The target is the hydrogenase maturation factor HypA from Streptosporangiales.

Target sequence: MHELGIAGAVLRAVERRAAGRRVRRARVRAGALLHISGPALNQAFVSVSDGTVADGAHLDVVIEPARLGCRSCGRTTTSDRMLAICPGCGGTHIDLQSGDGLVLESVQFVEAERKVENEPST

Starting minibinder sequence: GEEEANPRYEPHGGEHFHLLREAAPDRAVELFLKRVAARRGLSSFSLSPEERERLRRLLVREPRLSFEEAYERFFLQ

This is the structural model for those sequences.
């Protein structure tokens, strides 16, 4: 089990993009072939982010299904696992098009305390 | 509430592999080799320990390479 190490890498990526700003939410897209538990990664992120700019931030984990392209028939198949053969034609040469990545998709920052900003003052 | 979103990484731009290559380089190598095997119609594909380490260094040092670019760099150079 390695969600804690993955959470650390996510936090470092979040911190780099935050540049000192407080983080409210981050979204990670994780390929299905990584076999990452979204709940476990979220819990690990809460732990590693304690006391950082991402303290209290919500981590959205989106599992991206694998997309498999068959070189024989050109069909694309969506799967939560690697397939050895094309389910459409039986071909054995498969290109993975997605589903093995780990990407920080977005970061949302905590906005400064709201002020009355409808008009500039002189 | 104002927010600043991290730009979406392109699947072929190498950025989406950046985190895994940093977080778990050996896992990134394993997935790379599974992808090679699938393309070649093999159940598995393995490298000598020396070649495996060369691939590991390539993926870590060049985190923006797509699979196609890393494949060409590693196998065709």
């Amino acid at each position: 089990m390695h969600e804690l190490g993955i959470a650390g890498a996510v936090l470092r990526a979040v911190e780099r993009r935050a540049a000192g700003r407080r983080v409210r939410r981050a979204r990670v897209r994780a390929g299905a072939l990584l076999h990452i538990s979204g709940p476990a990664l979220n819990q690990a992120f809460v732990s590693v982010s304690d006391g950082t700019v991402a303290d209290g931030a919500h981590l959205d984990v989106v599992i991206e299904p694998a997309r498999l392209g068959c070189r024989s028939c050109g069909r694309t198949t969506t799967s939560d696992r690697m397939l050895a053969i094309c389910p459409g034609c039986g071909g054995t040469h498969i290109d993975l098009q997605s589903g093995d990545g780990l990407v920080l998709e977005s970061v949302q920052f905590v906005e400064a305390e709201r002020k009355v900003e409808n008009e500039p003052s002189t | 509430g104002e927010e600043e979103a991290n730009p979406r990484y392109e699947p072929h731009g190498g950025e989406h592999f950046h985190l895994l290559r940093e977080a778990a380089p050996d896992r990134a190598v394993e997935l790379f080799l599974k992808r090679v095997a699938a393309r070649r119609g093999l159940s598995s594909f393995s490298l000598s320990p020396e070649e495996r380490e060369r691939l590991r260094r390539l993926l870590v040092r060049e985190p923006r390479l797509s699979f196609e670019e890393a494949y060409e760099r590693f196998f065709l150079q």

However believable they look, the structures and binding effects described here are all computed, and none has been measured.

What happens when E15K reverses a charge in the binder's long N-terminal loop? The modelled interaction gets much weaker. Binder E15 has no consistent partner on the target, yet with lysine there the binder can no longer be placed reliably. The contacts do not explain why.

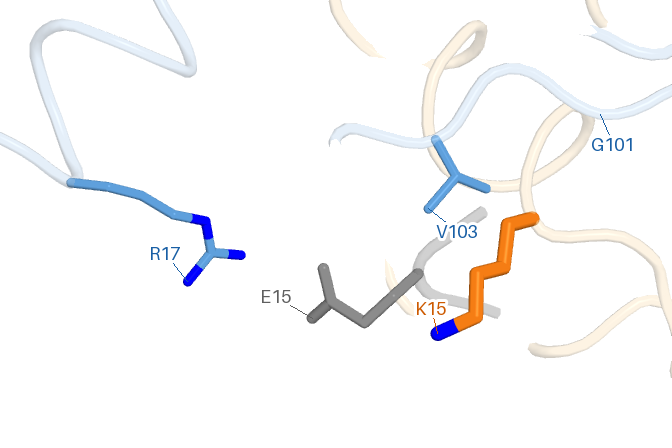
E15K overlaid on the earlier pose, with the old side chain in gray, the new one in orange, and target R17, G101 and V103 in blue. In every panel, a dashed line is a polar contact in that particular model; the text counts only contacts that most of the models share.

How does R39Q, in the binder's second helix, fare? It weakens the modelled interaction sharply. Binder R39 lies against target R71, despite their like charges, and forms a backbone hydrogen bond with target I94 and a salt bridge with D95. Glutamine keeps the R71 and I94 contacts but gives up the bridge, and binder A38 stops packing against I94. In this setting, those losses seem to outweigh any relief from repulsion.

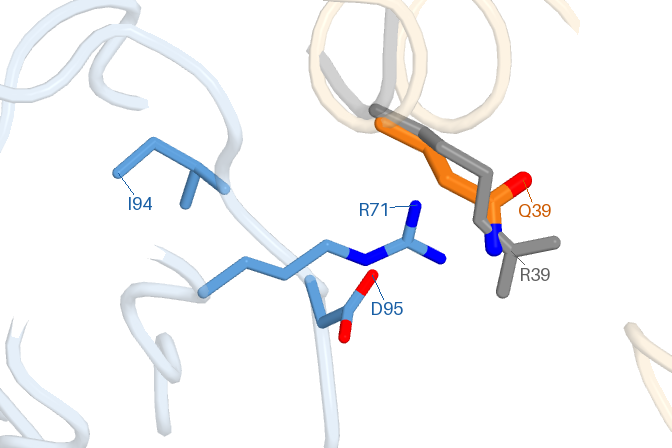
R39Q beside target R71, I94 and D95.

What if N6F and R8W put aromatic rings in the N-terminal loop? The modelled interaction gets weaker. The binder shifts, and its previously unengaged position 8 now lies against target R25 and S106 to Q108. Binder F6 reaches target Q108 and R114, but the hydrogen bond from N6 to the target's L104 backbone is gone. Either substitution could be responsible.

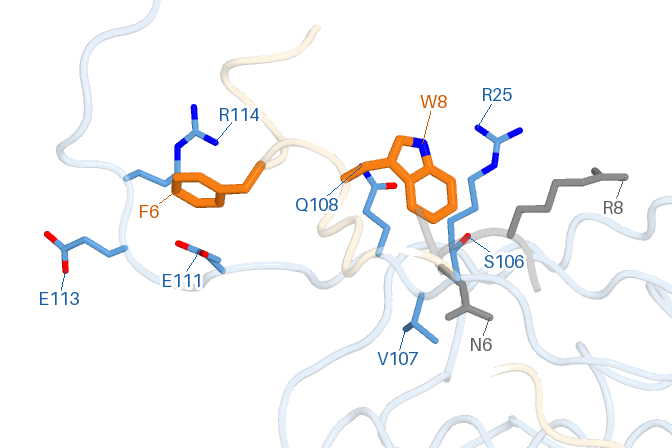
N6F and R8W near target R25, S106 to Q108 and R114, with the old binder overlaid on the new pose.

Does G1Q, at the binder's very tip, make a difference? The modelled interaction stays about the same. Glutamine touches target E111 where glycine had no lasting contact, but a touch from a presumably mobile terminus may be worth little. The starting design remains the parent sequence.

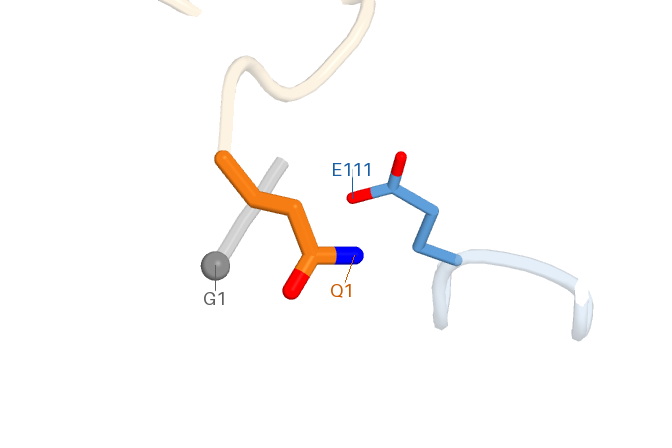
G1Q and target E111, with the old binder overlaid on the new pose.

What does L19I do in the binder's first helix? The result is a far weaker modelled interaction. Leucine nestles against target A13, L102 and V103, whereas the isoleucine design finds no dependable binding arrangement. Isoleucine is similarly hydrophobic but branches closer to the backbone, so it may fit this surface or the helix less well.

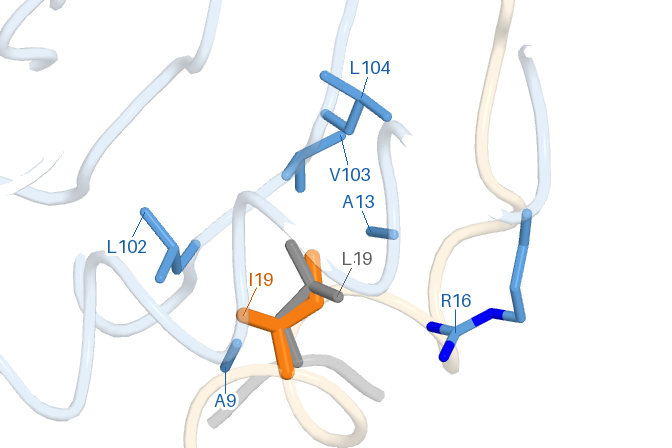
L19I among target A9, A13, R16 and L102 to L104.

And H12V, in the N-terminal loop? The modelled interaction gets stronger, and this design becomes the parent sequence. Histidine had no stable contact, but valine sits against target R17, L104, E105 and S106 and makes a backbone hydrogen bond with E105. Valine favors an extended backbone, which may help the loop line up with this target strand. Elsewhere, binder R8, E22 and L31 gain contacts with target E111, A9 and L34, respectively.

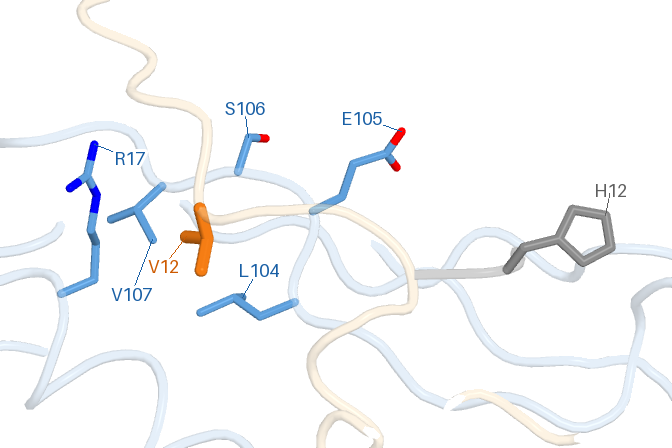
H12V with target R17 and L104 to V107, the old binder overlaid on the new pose.

How do R27N and R39G work together in the second helix? They leave the modelled interaction much weaker. In the parent sequence, binder R27 only grazes target L33 to H35, while R39 engages target R71, I94 and D95. The new design has no trustworthy placement. Glycine cannot form the D95 salt bridge and may loosen the helix, though its effect cannot be separated from that of R27N.

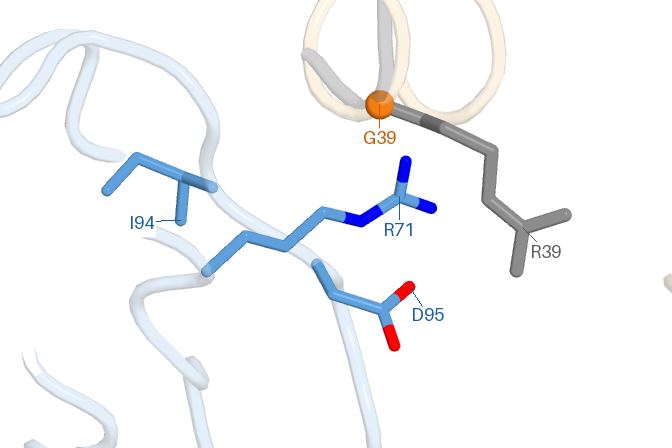
R39G beside target R71, I94 and D95.

What about R40L, one step along that helix? There is essentially no change in the modelled interaction. Binder position 40 hydrogen-bonds to target H93 through its backbone, which leucine also does, so the side chain appears to matter little. The substitution is not carried forward.

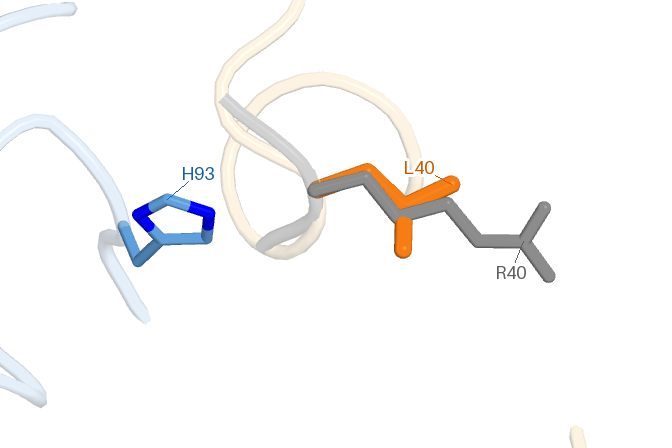
R40L next to target H93.

What follows from pairing R8D with E10V in the loop? The modelled interaction weakens. Binder R8 had a salt bridge to target E111 and a backbone bond to F109, and aspartate loses both while bringing a like charge near E111. Binder V10 keeps the backbone bond to target V107 but drops glutamate's bridges to target R17 and R21. Both substitutions worsen the charge match, so both may contribute.

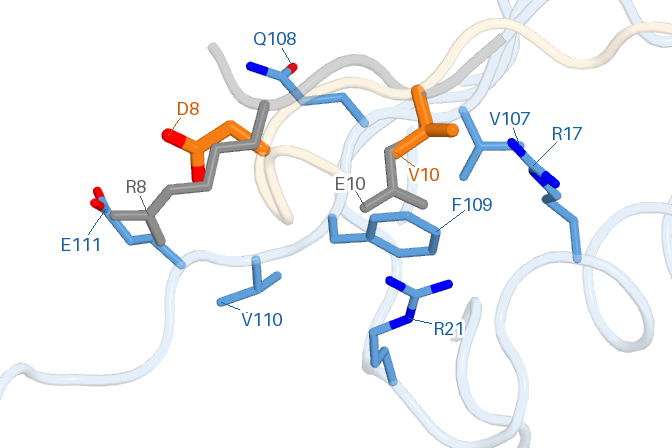
R8D and E10V with target R17, R21 and V107 to E111.

How does the binder respond to R8M alone? Its modelled interaction holds roughly level, and the parent sequence stays. Methionine cannot form the salt bridge to target E111, but it keeps the backbone bond to F109 and rests against both residues. The bridge therefore looks replaceable when a long, flexible side chain preserves the other contacts.

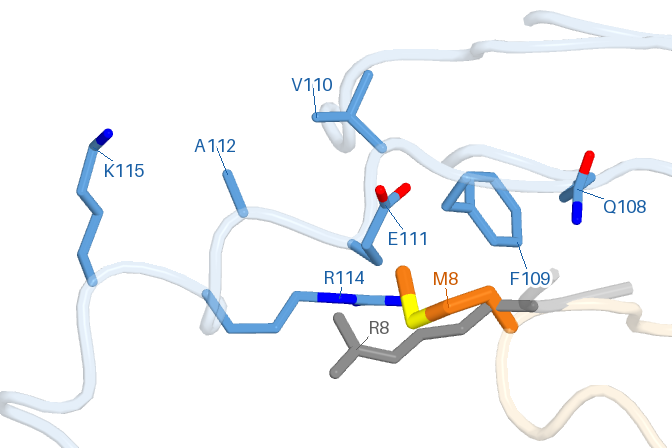
R8M near target Q108 to A112, R114 and K115.

Suppose R8Y in the loop is combined with R39L in the second helix? The modelled interaction becomes much weaker. Tyrosine makes the same contacts with target F109 and E111 that methionine did. Leucine retains the backbone bond to target I94 but loses R71 and the D95 bridge. Given the R39Q result, position 39 is the likelier cause, although this design does not isolate it.

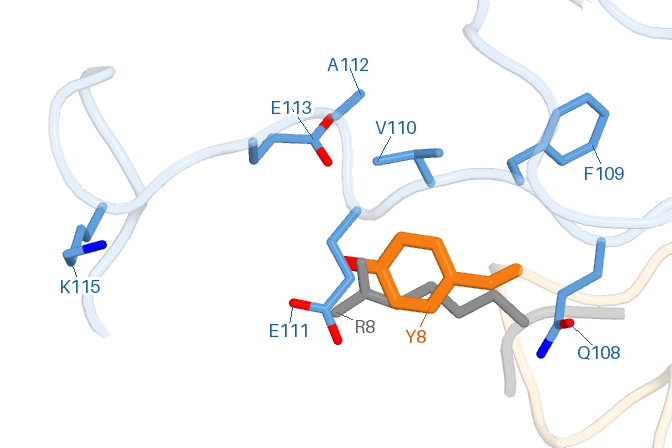
R8Y alongside target Q108 to E113 and K115.

What is the effect of H18Y, just before the first helix? A weaker modelled interaction results. Either ring only brushes target L102, so the local contacts explain little. Farther off, binder Y9 gains a hydrogen bond to target R25, while binder R8 lets go of target E111 and binder R40 loses its bond to target H93. The cost may be indirect.

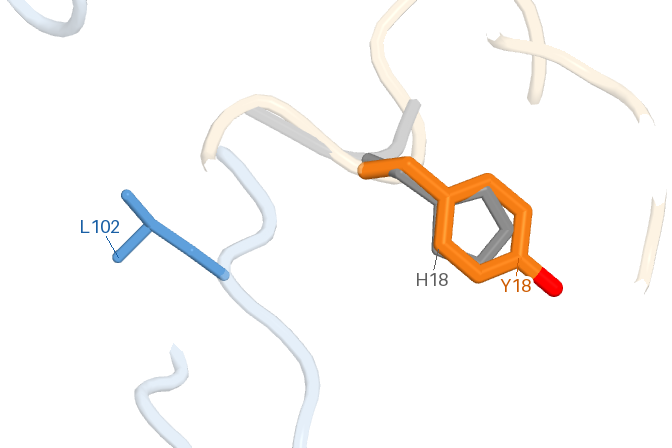
H18Y next to target L102.

Where does R8L leave the binder? The modelled interaction gets weaker. Leucine still touches target E111, but without the salt bridge or the backbone bond to F109, and binder L31 comes away from target L34. Methionine kept the F109 bond and was tolerated, which suggests that backbone pairing matters more than charge at position 8 in this parent sequence.

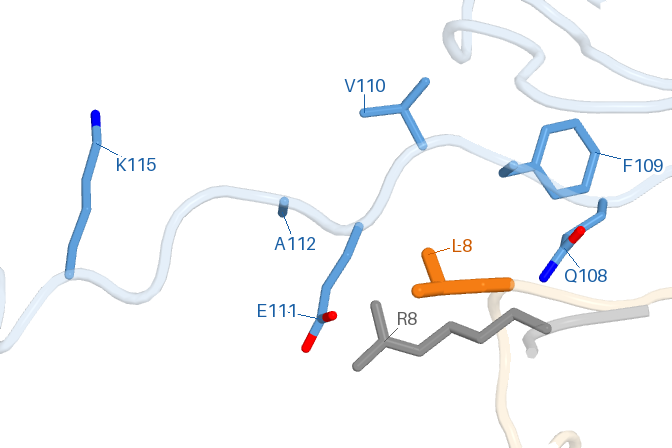
R8L near target Q108 to A112 and K115.

What does E3W, near the N-terminus, bring? It makes the modelled interaction far weaker. Binder E3 has no regular partner in the parent sequence, whereas tryptophan spreads over target R25, A26 and S106 to Q108. Binder L31 again loses target L34. The ring might compete with the rest of the loop for the target's strands, but the contacts do not account for so large a drop.

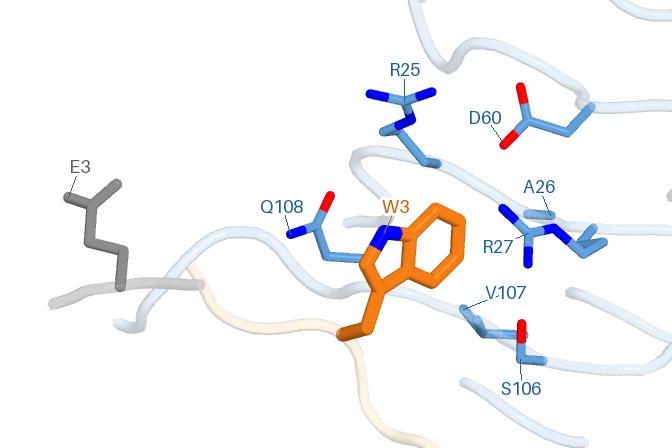
E3W with target R25 to R27, D60 and S106 to Q108, the old binder overlaid on the new pose.

How do the loop substitutions V12I and H18N fare as a pair? The modelled interaction strengthens, and both enter the parent sequence. Isoleucine keeps most of valine's contacts, including the backbone bond to target E105. Asparagine hydrogen-bonds to the backbone of target L102, which histidine only skimmed. That bond is a plausible source of the gain, though neither substitution is tested alone. Binder Y9 and L19 meanwhile lose packing against target Q108 and V103, respectively.

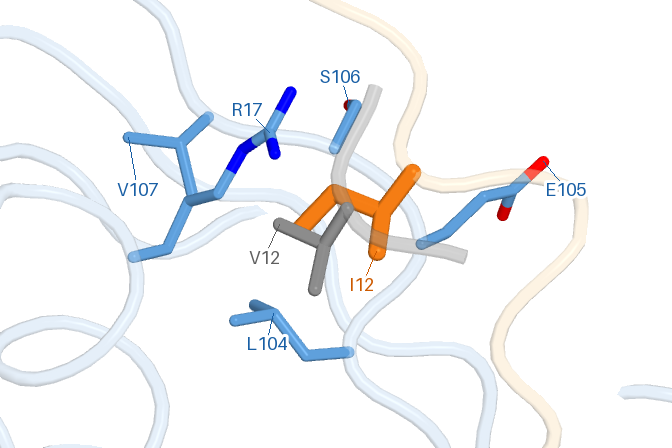
V12I with target R17 and L104 to V107.

What happens when F17R replaces a ring in the binder's loop with a positive charge? The modelled interaction gets stronger, making this the new parent sequence. Phenylalanine made only glancing contact with target R16, L102 and V103. The new arginine sits near target R16, a like charge that would normally be unfavorable, so the contacts leave this gain unexplained.

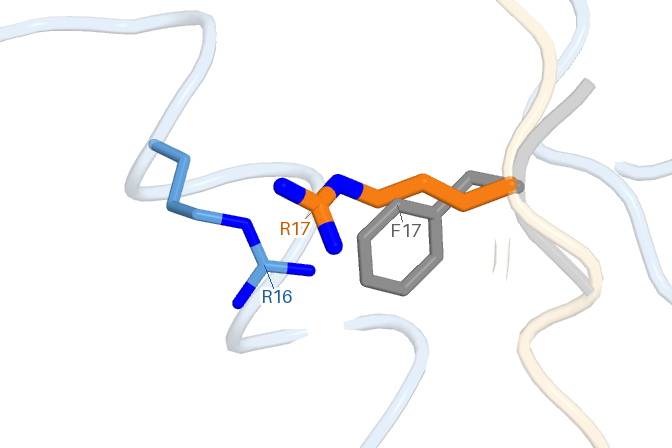
Binder F17R next to target R16.

What about E10V together with A24F, which lies between the first and second helices? The modelled interaction is about as strong as before, and neither is kept. Binder F24 finds new contacts with target H2, G5 and I6. However, V10 loses the salt bridges to target R17 and R21, and the loop's backbone bonds to target V107 and E105 disappear. A gain in one region may cancel a loss in the other.

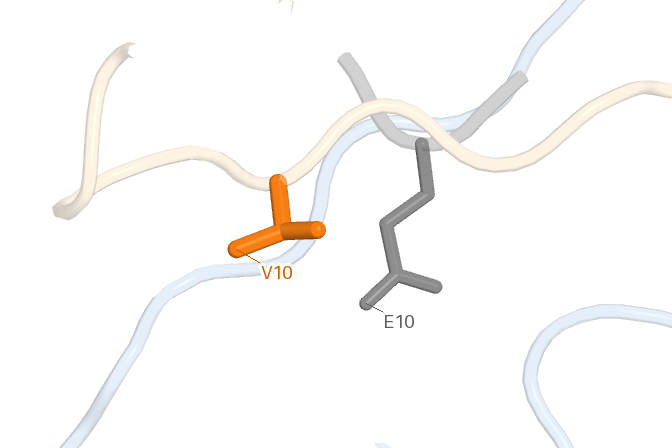
E10V with the old binder overlaid on the new pose and no target residue near enough to draw.

Does combining R8D in the loop with A38L in the second helix change anything? The modelled interaction hardly moves, so the parent sequence stands. Binder R8 now only grazes target V107 and Q108, which may leave aspartate little to disrupt. Binder L38 keeps alanine's contacts with target I94 and reaches A84, while binder K34 meets target M82, all without a clear net benefit.

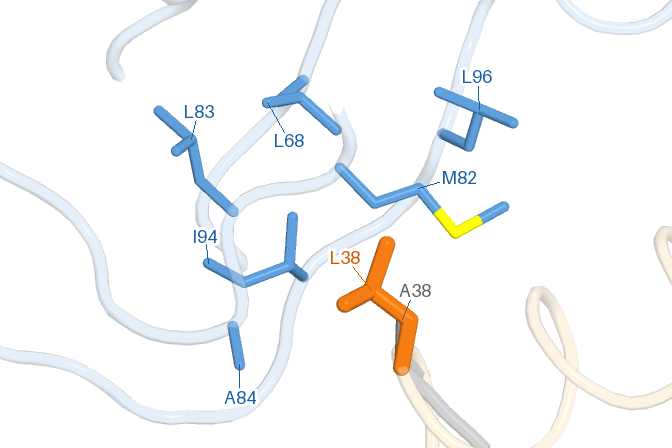
A38L among target L68, M82 to A84, I94 and L96.

And if A38L is paired with its neighbor R39S? The modelled interaction is again little changed, and the pair is not adopted. Serine gives up the salt bridge to target D95, and both binder positions lose their backbone bonds to target I94. Added packing from binder L38 and K34 against target A84 and M82 may compensate, or this parent sequence may depend less on R39 than earlier ones did.

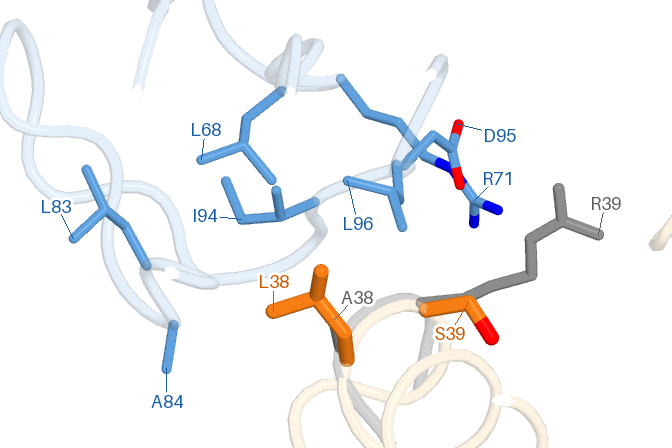
A38L and R39S with target R71, A84 and I94 to L96.

The best design overall carries H12I, F17R and H18N, and its modelled interaction is much stronger than that of the starting design, with a confidently predicted interface.

Final sequence: GEEEANPRYEPIGGEHRNLLREAAPDRAVELFLKRVAARRGLSSFSLSPEERERLRRLLVREPRLSFEEAYERFFLQ

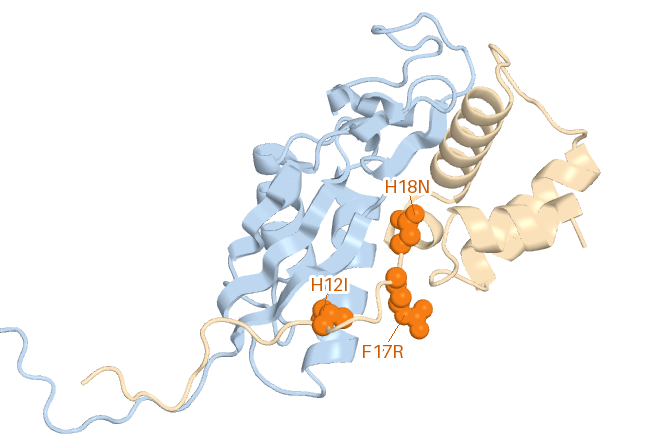
The whole final complex, with the target in pale blue, the binder in pale orange and the side chains that differ from the start as orange spheres.

The predictions favor a binder whose loop follows the target's strands through backbone hydrogen bonds. Binder position 12 suits a branched hydrophobic residue, valine or isoleucine, paired with target E105. Binder E10 pairs with target V107 while matching the charges of target R17 and R21, and the aromatic Y9 covers the neighboring strand surface. At binder position 18, a small polar asparagine can reach the target's L102 backbone. Arginine is preferred over phenylalanine at binder position 17, for reasons that remain unclear.

In the helices, the favored design keeps L19 against target V10, A13 and L102, an acidic E22 facing target R12 and R16, and basic R35 and R39 facing target D100 and D95. The case for binder Y9, E22 and R35 rests on contacts alone, since none is substituted.

The predictions argue against L19I, E15K and H18Y, and against adding bulky aromatics near the binder's N-terminus, where new contacts come with weaker modelled binding. They also favor keeping binder R39, whose replacement is tolerated only alongside A38L in the final parent sequence.